The target was a DUF3887 domain-containing protein from Mycobacteriaceae.

Target sequence: MLPDQVALATLDEIVRGDYPAAAADFNPTMQSLLPTQALQQSWDLYQQVFGAYQSHGVPENIQRGDVTVVNVPLQMTRRPGQFRLSVQPDGTVASLTFLKEGVPVP

Starting binder sequence: EEIEITFKTNYPEEMLKKDKGDNKVYVLIRGLKDDDPTEISFIRARRITEETDEYVEGEFLEPEFGKVFLIKARIPKKYLVPVR

In silico complex, binder last:
């Protein structure tokens, strides 16, 4: 699966509340570090601050060494944000973050 | 806004599999100012060396672009939400 397809699938699973499905895309290190409840609580808190999820924009891919960083713009009811994933060459997720709009990739 | 990171180093995956430290995971809020955080993510406390009403100090694990880093830091509790 292409990196942007991975990111959109993971986002859709999170939005549907299927956190085990979203976590299945993680590499073993991420699965070890991020219990599904942590993902759920992060998303819940993000929505408390940014408002309820409405839709996403077009993913943007940025190469950083071996990983592809995918930024997915998010339309939320209170203010816009971004969903950011890093995807390894084998198609697994190596990091995941919910962000304010406009935060640059380091 | 100020997480004091005093030390950061690579943490090998084989060490992660054998890690017997604390398993406390937190939602991590960065850039919390005027209720407008820059980033909401997570961090895992490997070892808590001091905890007060104001902060958690210790060693933390954070994934970053396919690698895991051990971070020695004091993190104010206003930036941390315990994961249940």
């Amino acid at each position: 699966m292409l990196p942007d397809q991975v990111a959109l699938a993971t986002l859709d699973e999170i939005v549907r509340g299927d956190y085990p499905a979203a976590a299945a895309d993680f590499n073993p290190t991420m699965q070890s570090l991020l219990p599904t409840q942590a993902l759920q609580q992060s998303w819940d808190l993000y929505q408390q601050v940014f408002g309820a999820y409405q839709s996403h924009g077009v993913p943007e891919n940025i190469q950083r060494g071996d990983v592809t960083v995918v930024n997915v713009p998010l339309q939320m009811t209170r203010r816009p944000g971004q969903f950011r994933l890093s995807v390894q060459p084998d198609g697994t997720v190596a990091s995941l973050t919910f962000l304010k709009e406009g935060v640059p990739v380091p | 806004e100020e997480i004091e990171i005093t030390f950061k180093t690579n943490y090998p995956e084989e060490m992660l599999k054998k890690d017997k430290g604390d398993n406390k995971v937190y939602v991590l809020i960065r850039g919390l100012k005027d209720d407008d955080p820059t980033e909401i993510s997570f961090i895992r406390a490997r070892r808590i060396t001091e905890e007060t009403d104001e902060y958690v100090e210790g060693e933390f694990l954070e994934p970053e672009f396919g690698k895991v880093f051990l971070i020695k830091a004091r993190i104010p509790k206003k930036y941390l939400v315990p994961v249940r």

All structures and effects described here came from computational prediction, not measurement, and real binding may differ.

## Step 1: Positions 35 and 40

D35P + I40V gave a predicted loss in binding. On the binder's third strand, I40 had packed against target S42, L45 and Y46 while forming a backbone hydrogen bond with F98. Valine kept that bond but no longer reached L45, so it may have underfilled the site. Proline also removed a faint loop contact with target V49 and R79, leaving the cause uncertain.

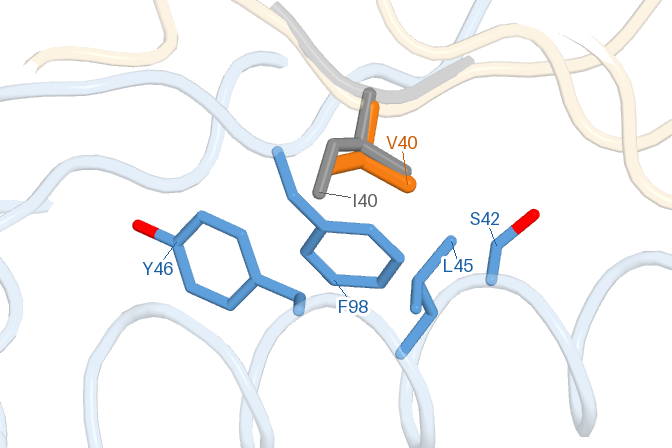
I40V beside target S42, L45, Y46 and F98, with the old side chain gray, the new one orange and target residues blue. The close-ups each come from a single predicted structure, whose polar contacts are dashed; the discussion ignores those that don't recur across predictions.

## Step 2: Positions 65 and 84

F65A + R84Q left computed binding about level. The binder's loop residue F65 had rested on target V69 and P106, whereas alanine only grazed the surface, suggesting that the ring was dispensable. Position 84 still bonded to target Q41 through its backbone.

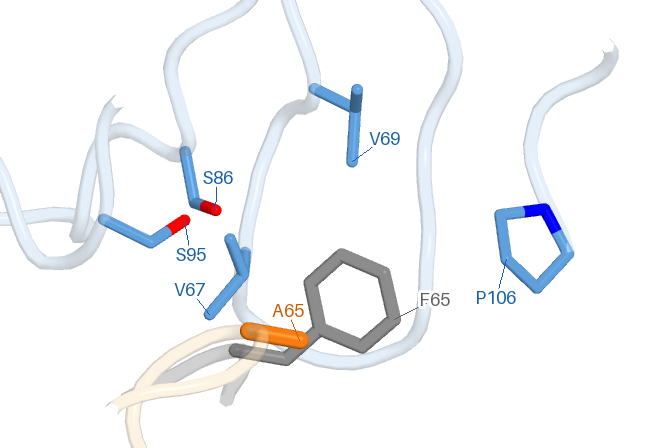
F65A near target V67, V69, S86, S95 and P106.

## Step 3: Positions 36 and 39

Predicted binding hardly moved with D36E + E39L. Binder D36 had formed salt bridges with target R79 and K100, while the longer glutamate merely lay against R79. Leucine at 39 covered target T97 and L99 as glutamate had. A new contact between binder P37 and target F50 may have offset the missing bridges.

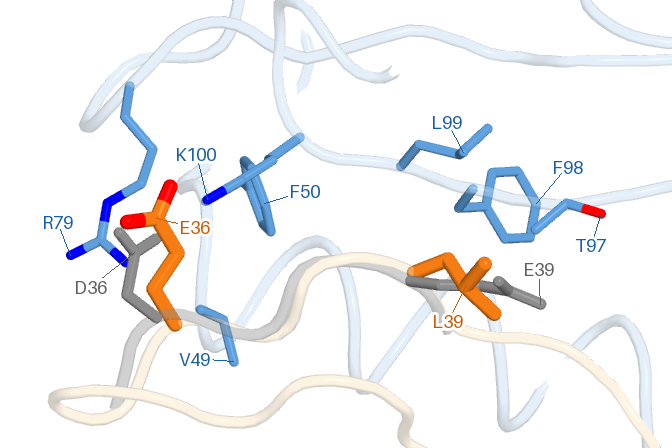
E39L and D36E with target R79, T97, L99 and K100.

## Step 4: Positions 27 and 44

V27I + R44K made no appreciable difference to predicted binding. Isoleucine, on the binder's second strand, met target Q41 and S42 just as valine had. Lysine, long and positive like arginine, preserved both a hydrogen bond to the target's S32 backbone and packing against L33. Binder P82 lost its backbone bond to Q41 at no evident cost.

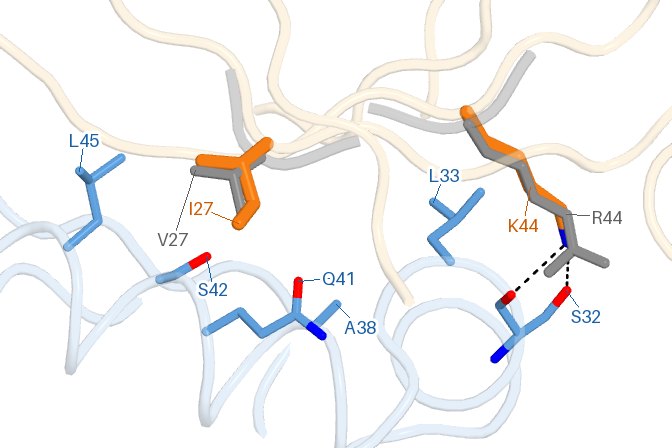
V27I and R44K facing target S32, L33, Q41 and S42.

## Step 5: Positions 27, 36 and 82

Computed binding went down sharply with V27A + D36E + P82V. No reliable bound arrangement emerged, so the new contacts could not be read. D36E had been tolerated in step 3, which cast suspicion on the other two mutations, both at positions that had touched target Q41.

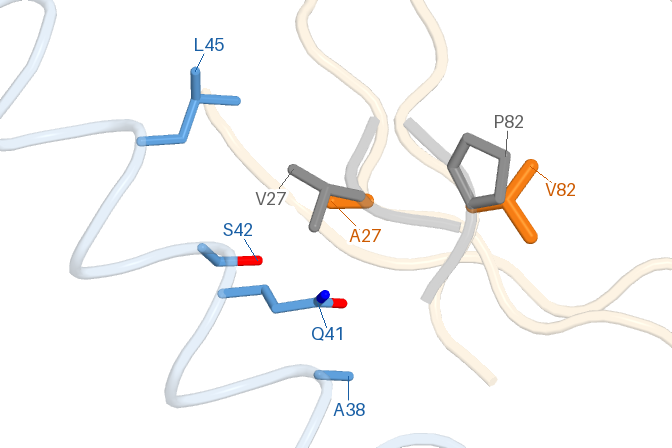
V27A and P82V near target A38, Q41, S42 and L45.

## Step 6: Positions 27, 44 and 46

V27I + R44K + R46K brought neither a predicted gain nor a loss. The first two mutations again preserved their contacts, and binder position 46 made no lasting contact with either side chain. Binder I40 slipped off target S42, and binder P82 lost its bond to Q41, apparently harmlessly.

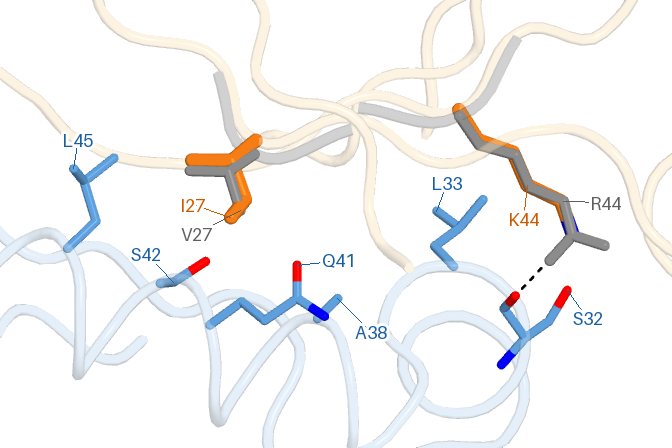
V27I and R44K beside target S32, L33, Q41 and S42.

## Step 7: Positions 25, 44 and 61

V25M + R44N + L61Y was predicted to weaken binding. Methionine extended the binder's contact from target P35 to L33 and L34, and tyrosine stayed on L33 as leucine had. Asparagine also touched L33 but lacked the hydrogen bond to target S32. Its shorter reach was a plausible cause, though the mutations were not separated.

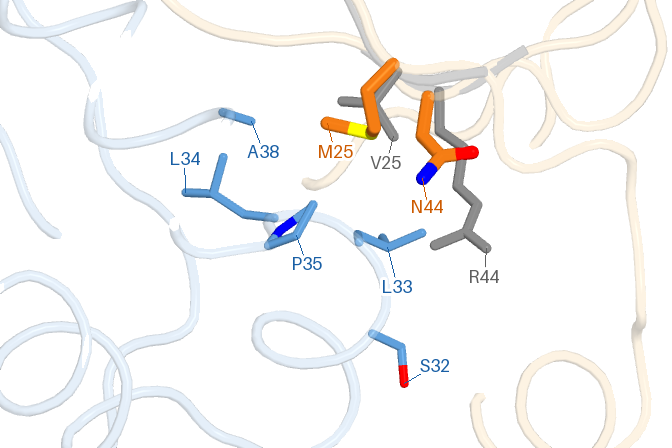
V25M and R44N with target S32, L33, L34 and P35.

## Step 8: Positions 13 and 84

With E13D + R84E, computed binding held steady. Binder position 13, in a helix, only brushed target T29 before and after. Glutamate at the binder's C-terminus gave up the backbone bond to target Q41, while binder R44 gained one to the L33 backbone. The terminal positive charge seemed unimportant.

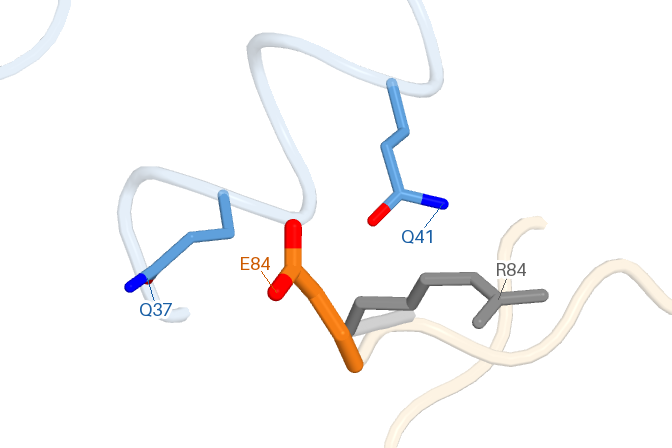
R84E near target Q37 and Q41.

## Step 9: Positions 25, 27 and 38

A large predicted loss followed V25I + V27Y + T38A, and the model could not place the binder with confidence. The two valines had lain against target P35, Q41 and S42, and binder T38 against target V103. Tyrosine may have been too bulky at 27, but no new contacts were available to test that idea.

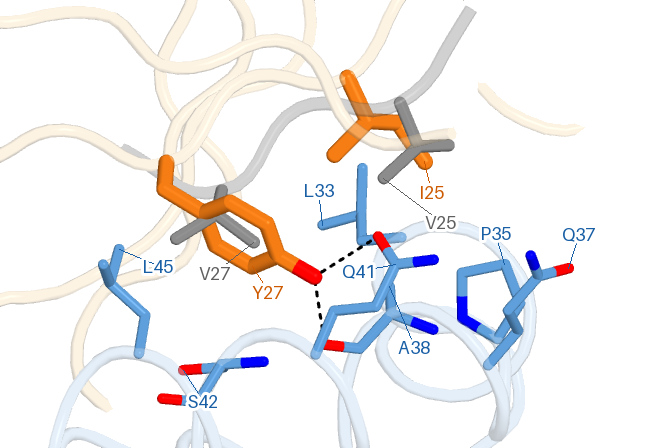
V27Y and V25I near target P35, Q41 and S42.

## Step 10: Positions 39, 40 and 84

E39N + I40Q + R84V was predicted to diminish binding greatly. Glutamine at 40 hydrogen-bonded to target S42 but left L45, and asparagine at 39 left target T97. Binder V27, I29 and P37 lost packing too, while position 84 kept its backbone bond. A polar amide was probably a poor substitute for isoleucine in this largely hydrophobic site.

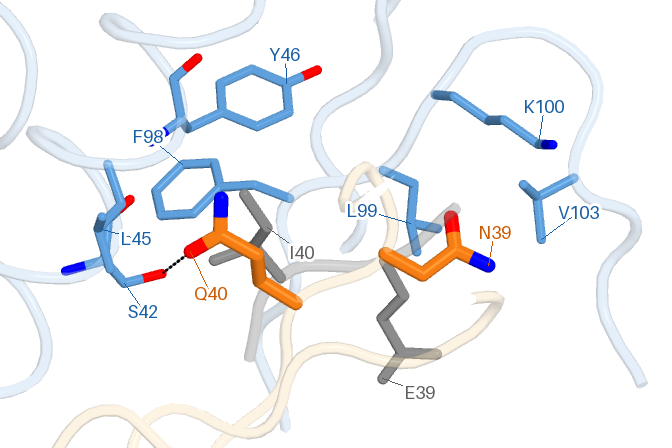
I40Q and E39N among target S42, L45, Y46, F98 and L99.

## Step 11: Positions 63, 65 and 83

P63E + F65L + V83A produced a predicted gain and became the running best. On the binder's fourth strand, P63 had packed on target M30 and L33. Glutamate kept L33 and added a hydrogen bond to S95, which may have helped. Leucine at 65 only skimmed the target, and alanine at 83 traded packing for backbone bonds to target Q37 and Q41. Elsewhere, binder R44 shifted its bond from the S32 backbone to the side chain, and binder D36 lost its bridge to R79. No single mutation could be credited.

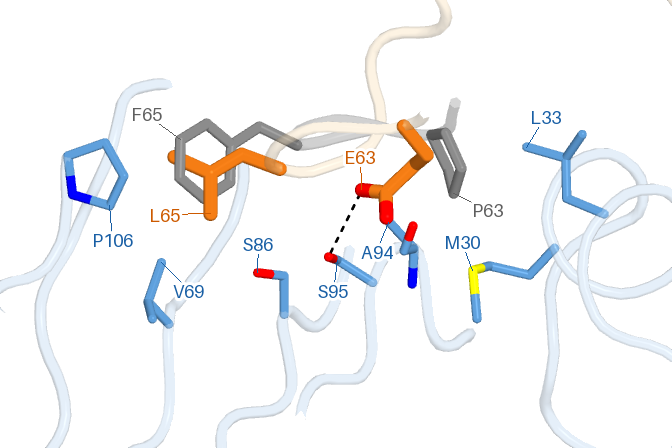
F65L and P63E with target M30, L33, V69, S95 and P106.

## Step 12: Positions 16 and 42

Against the new running best, L16I + F42M lowered computed binding. The ring of binder F42 had covered target M30, L33 and L34, whereas methionine touched only L34 and A38. Isoleucine at 16 loosened the binder helix's contact with target T29. Both mutations thus reduced packing on the same target helix, a likely source of the loss.

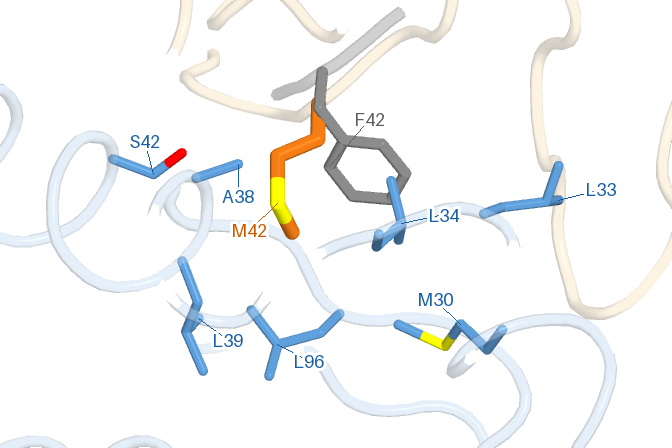
F42M beside target M30, L33, L34 and A38.

## Step 13: Positions 40 and 44

I40M + R44M was predicted to weaken binding severely. Methionine at 40 reached target V49 but left S42, perhaps fitting less snugly than the branched isoleucine. At 44, methionine still lay on target L33 but had no donor for the hydrogen bond to S32.

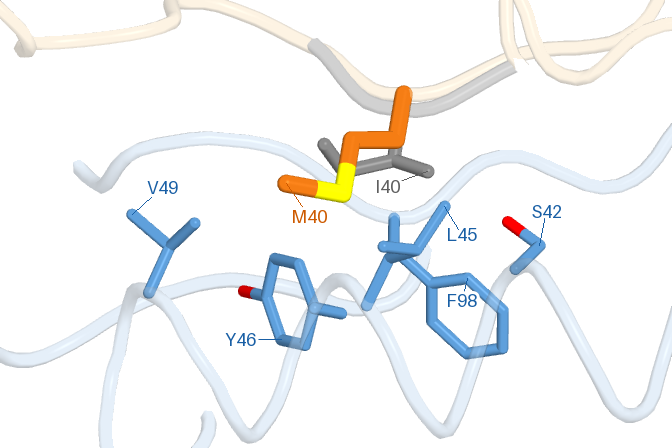
I40M among target S42, L45, Y46, V49 and F98.

## Step 14: Positions 63 and 84

Computed binding fell steeply with E63Y + R84T. Tyrosine packed on target T29, M30, L33 and A94 and hydrogen-bonded to N27, yet gave up the bond to S95. Position 84 was marginal before and after, and had tolerated earlier changes, so the tyrosine was the likelier cause despite its broader contact.

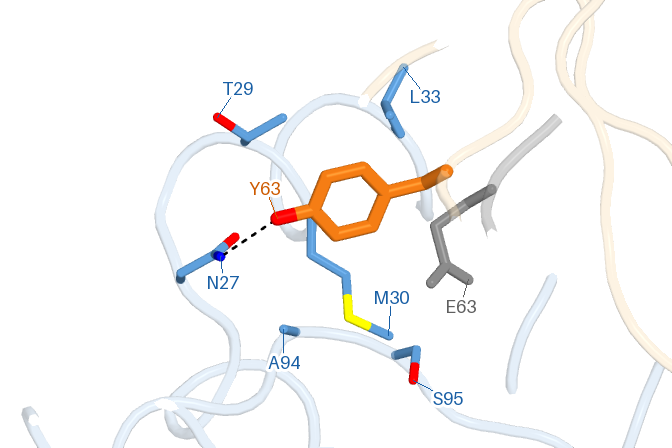
E63Y with target N27, T29, M30, L33, A94 and S95.

## Step 15: Positions 41 and 42

S41D + F42Y was predicted to boost binding, and the pair was carried forward. Tyrosine kept an aromatic ring on target L33 and L34 and added a hydrogen bond to the L96 backbone, though that bond did not persist in later models. Binder S41 had scarcely met the target, and aspartate made no stable contact here. The contacts pointed to the tyrosine, but it was not tested alone.

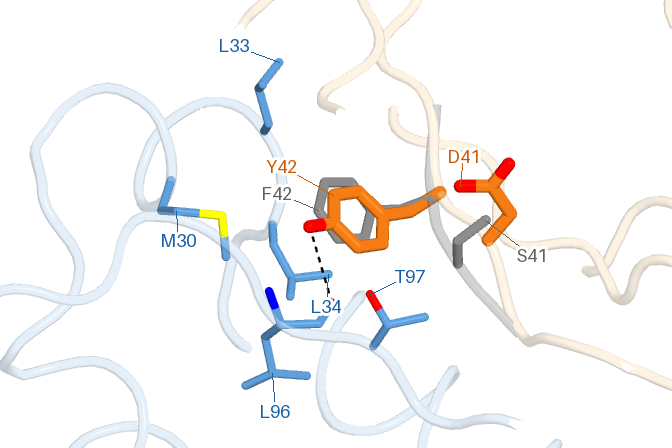
F42Y and S41D near target L33, L34, L96 and T97.

## Step 16: Positions 82 and 83

Computed binding went up with P82A + A83V, making this the running best. Binder A83 had by then only a faint contact with target Q41. Restoring valine recovered packing on Q37, A38 and Q41, plausibly by filling space that a methyl group could not. Alanine at 82 kept the backbone bond to Q41, and binder V68 gained contact with target T29.

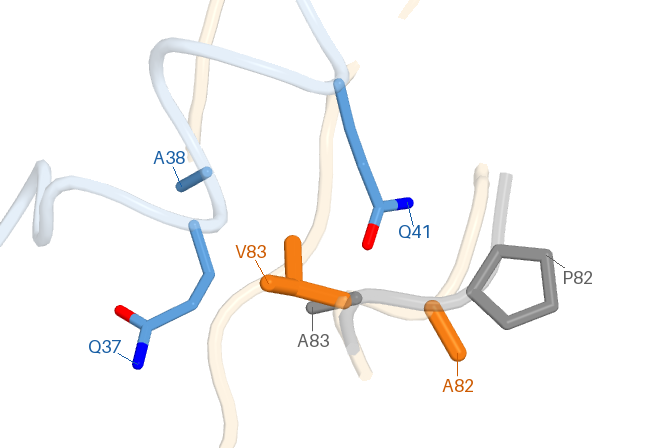
A83V and P82A against target Q37, A38 and Q41.

## Step 17: Positions 40, 44 and 83

I40W + R44T + V83L led to a heavy predicted loss. Tryptophan reached target V49, F50 and F98 but left S42, and neighbouring binder residues 38, 39 and 41 lost contacts, suggesting that its bulk disturbed the strand. Threonine dropped the hydrogen bond to target S32, and leucine no longer touched target Q37.

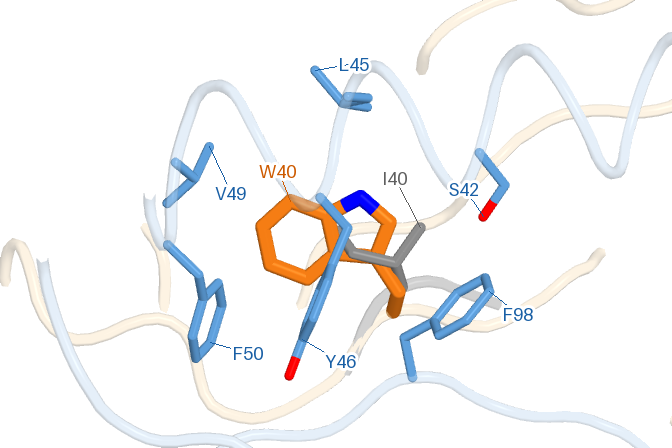
W40, from I40W, among target S42, L45, Y46, V49, F50 and F98.

## Step 18: Positions 39, 42 and 83

E39W + Y42Q + V83M was predicted to diminish binding markedly. Glutamine at 42 bonded to target S42 but abandoned M30 and L33, which the ring had covered. Tryptophan lacked the hydrogen bond that binder E39 had made to target T97, and methionine at 83 only grazed target Q41. Each mutation gave something up, so all may have contributed.

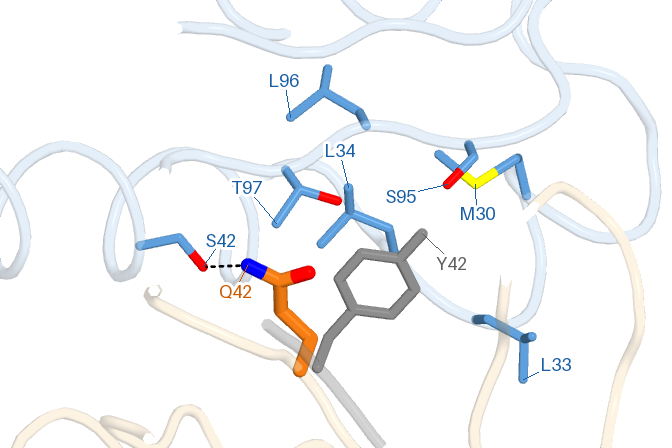
Y42Q near target M30, L33, L34 and S42.

## What the predictions favor

The design from step 16 was the best overall, with a confidently modelled interface and a large predicted gain over the start. It carried S41D + F42Y + P63E + F65L + P82A.

Final binder sequence: EEIEITFKTNYPEEMLKKDKGDNKVYVLIRGLKDDDPTEIDYIRARRITEETDEYVEGEFLEEELGKVFLIKARIPKKYLVAVR

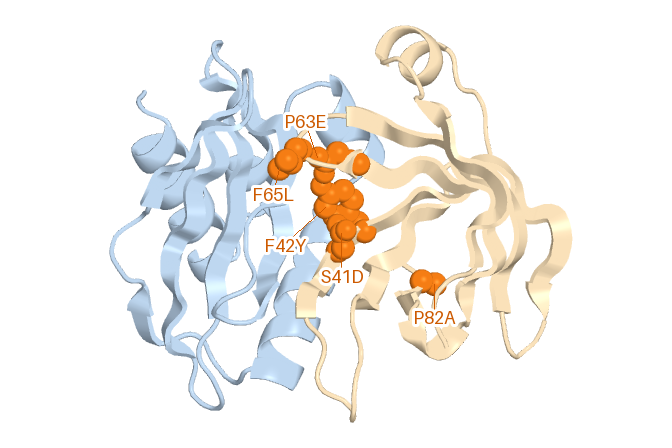
The final complex, with the target pale blue, the binder pale orange and side chains that differ from the start as orange spheres.

The predictions favored a binder strand whose residues 38 and 40 made backbone hydrogen bonds with target K100 and F98. Along it, they favored isoleucine at 40 against target S42, L45 and Y46, an aromatic ring at 42 over M30, L33 and L34, and arginine or lysine at 44 to reach S32. Around that core, the preferred binder residues were glutamate at 63 for target S95, valine or isoleucine at 27, and valine at 83 against target Q37, A38 and Q41. Binder positions 65 and 84 were permissive.

Since mutations always came in groups, the cautions were inferences: avoid smaller, larger or polar replacements at 40, removing the ring at 42, uncharged residues at 44, tyrosine at 63, and large size changes at 27. Extra contacts often accompanied predicted losses, so fit appeared to matter more than bulk.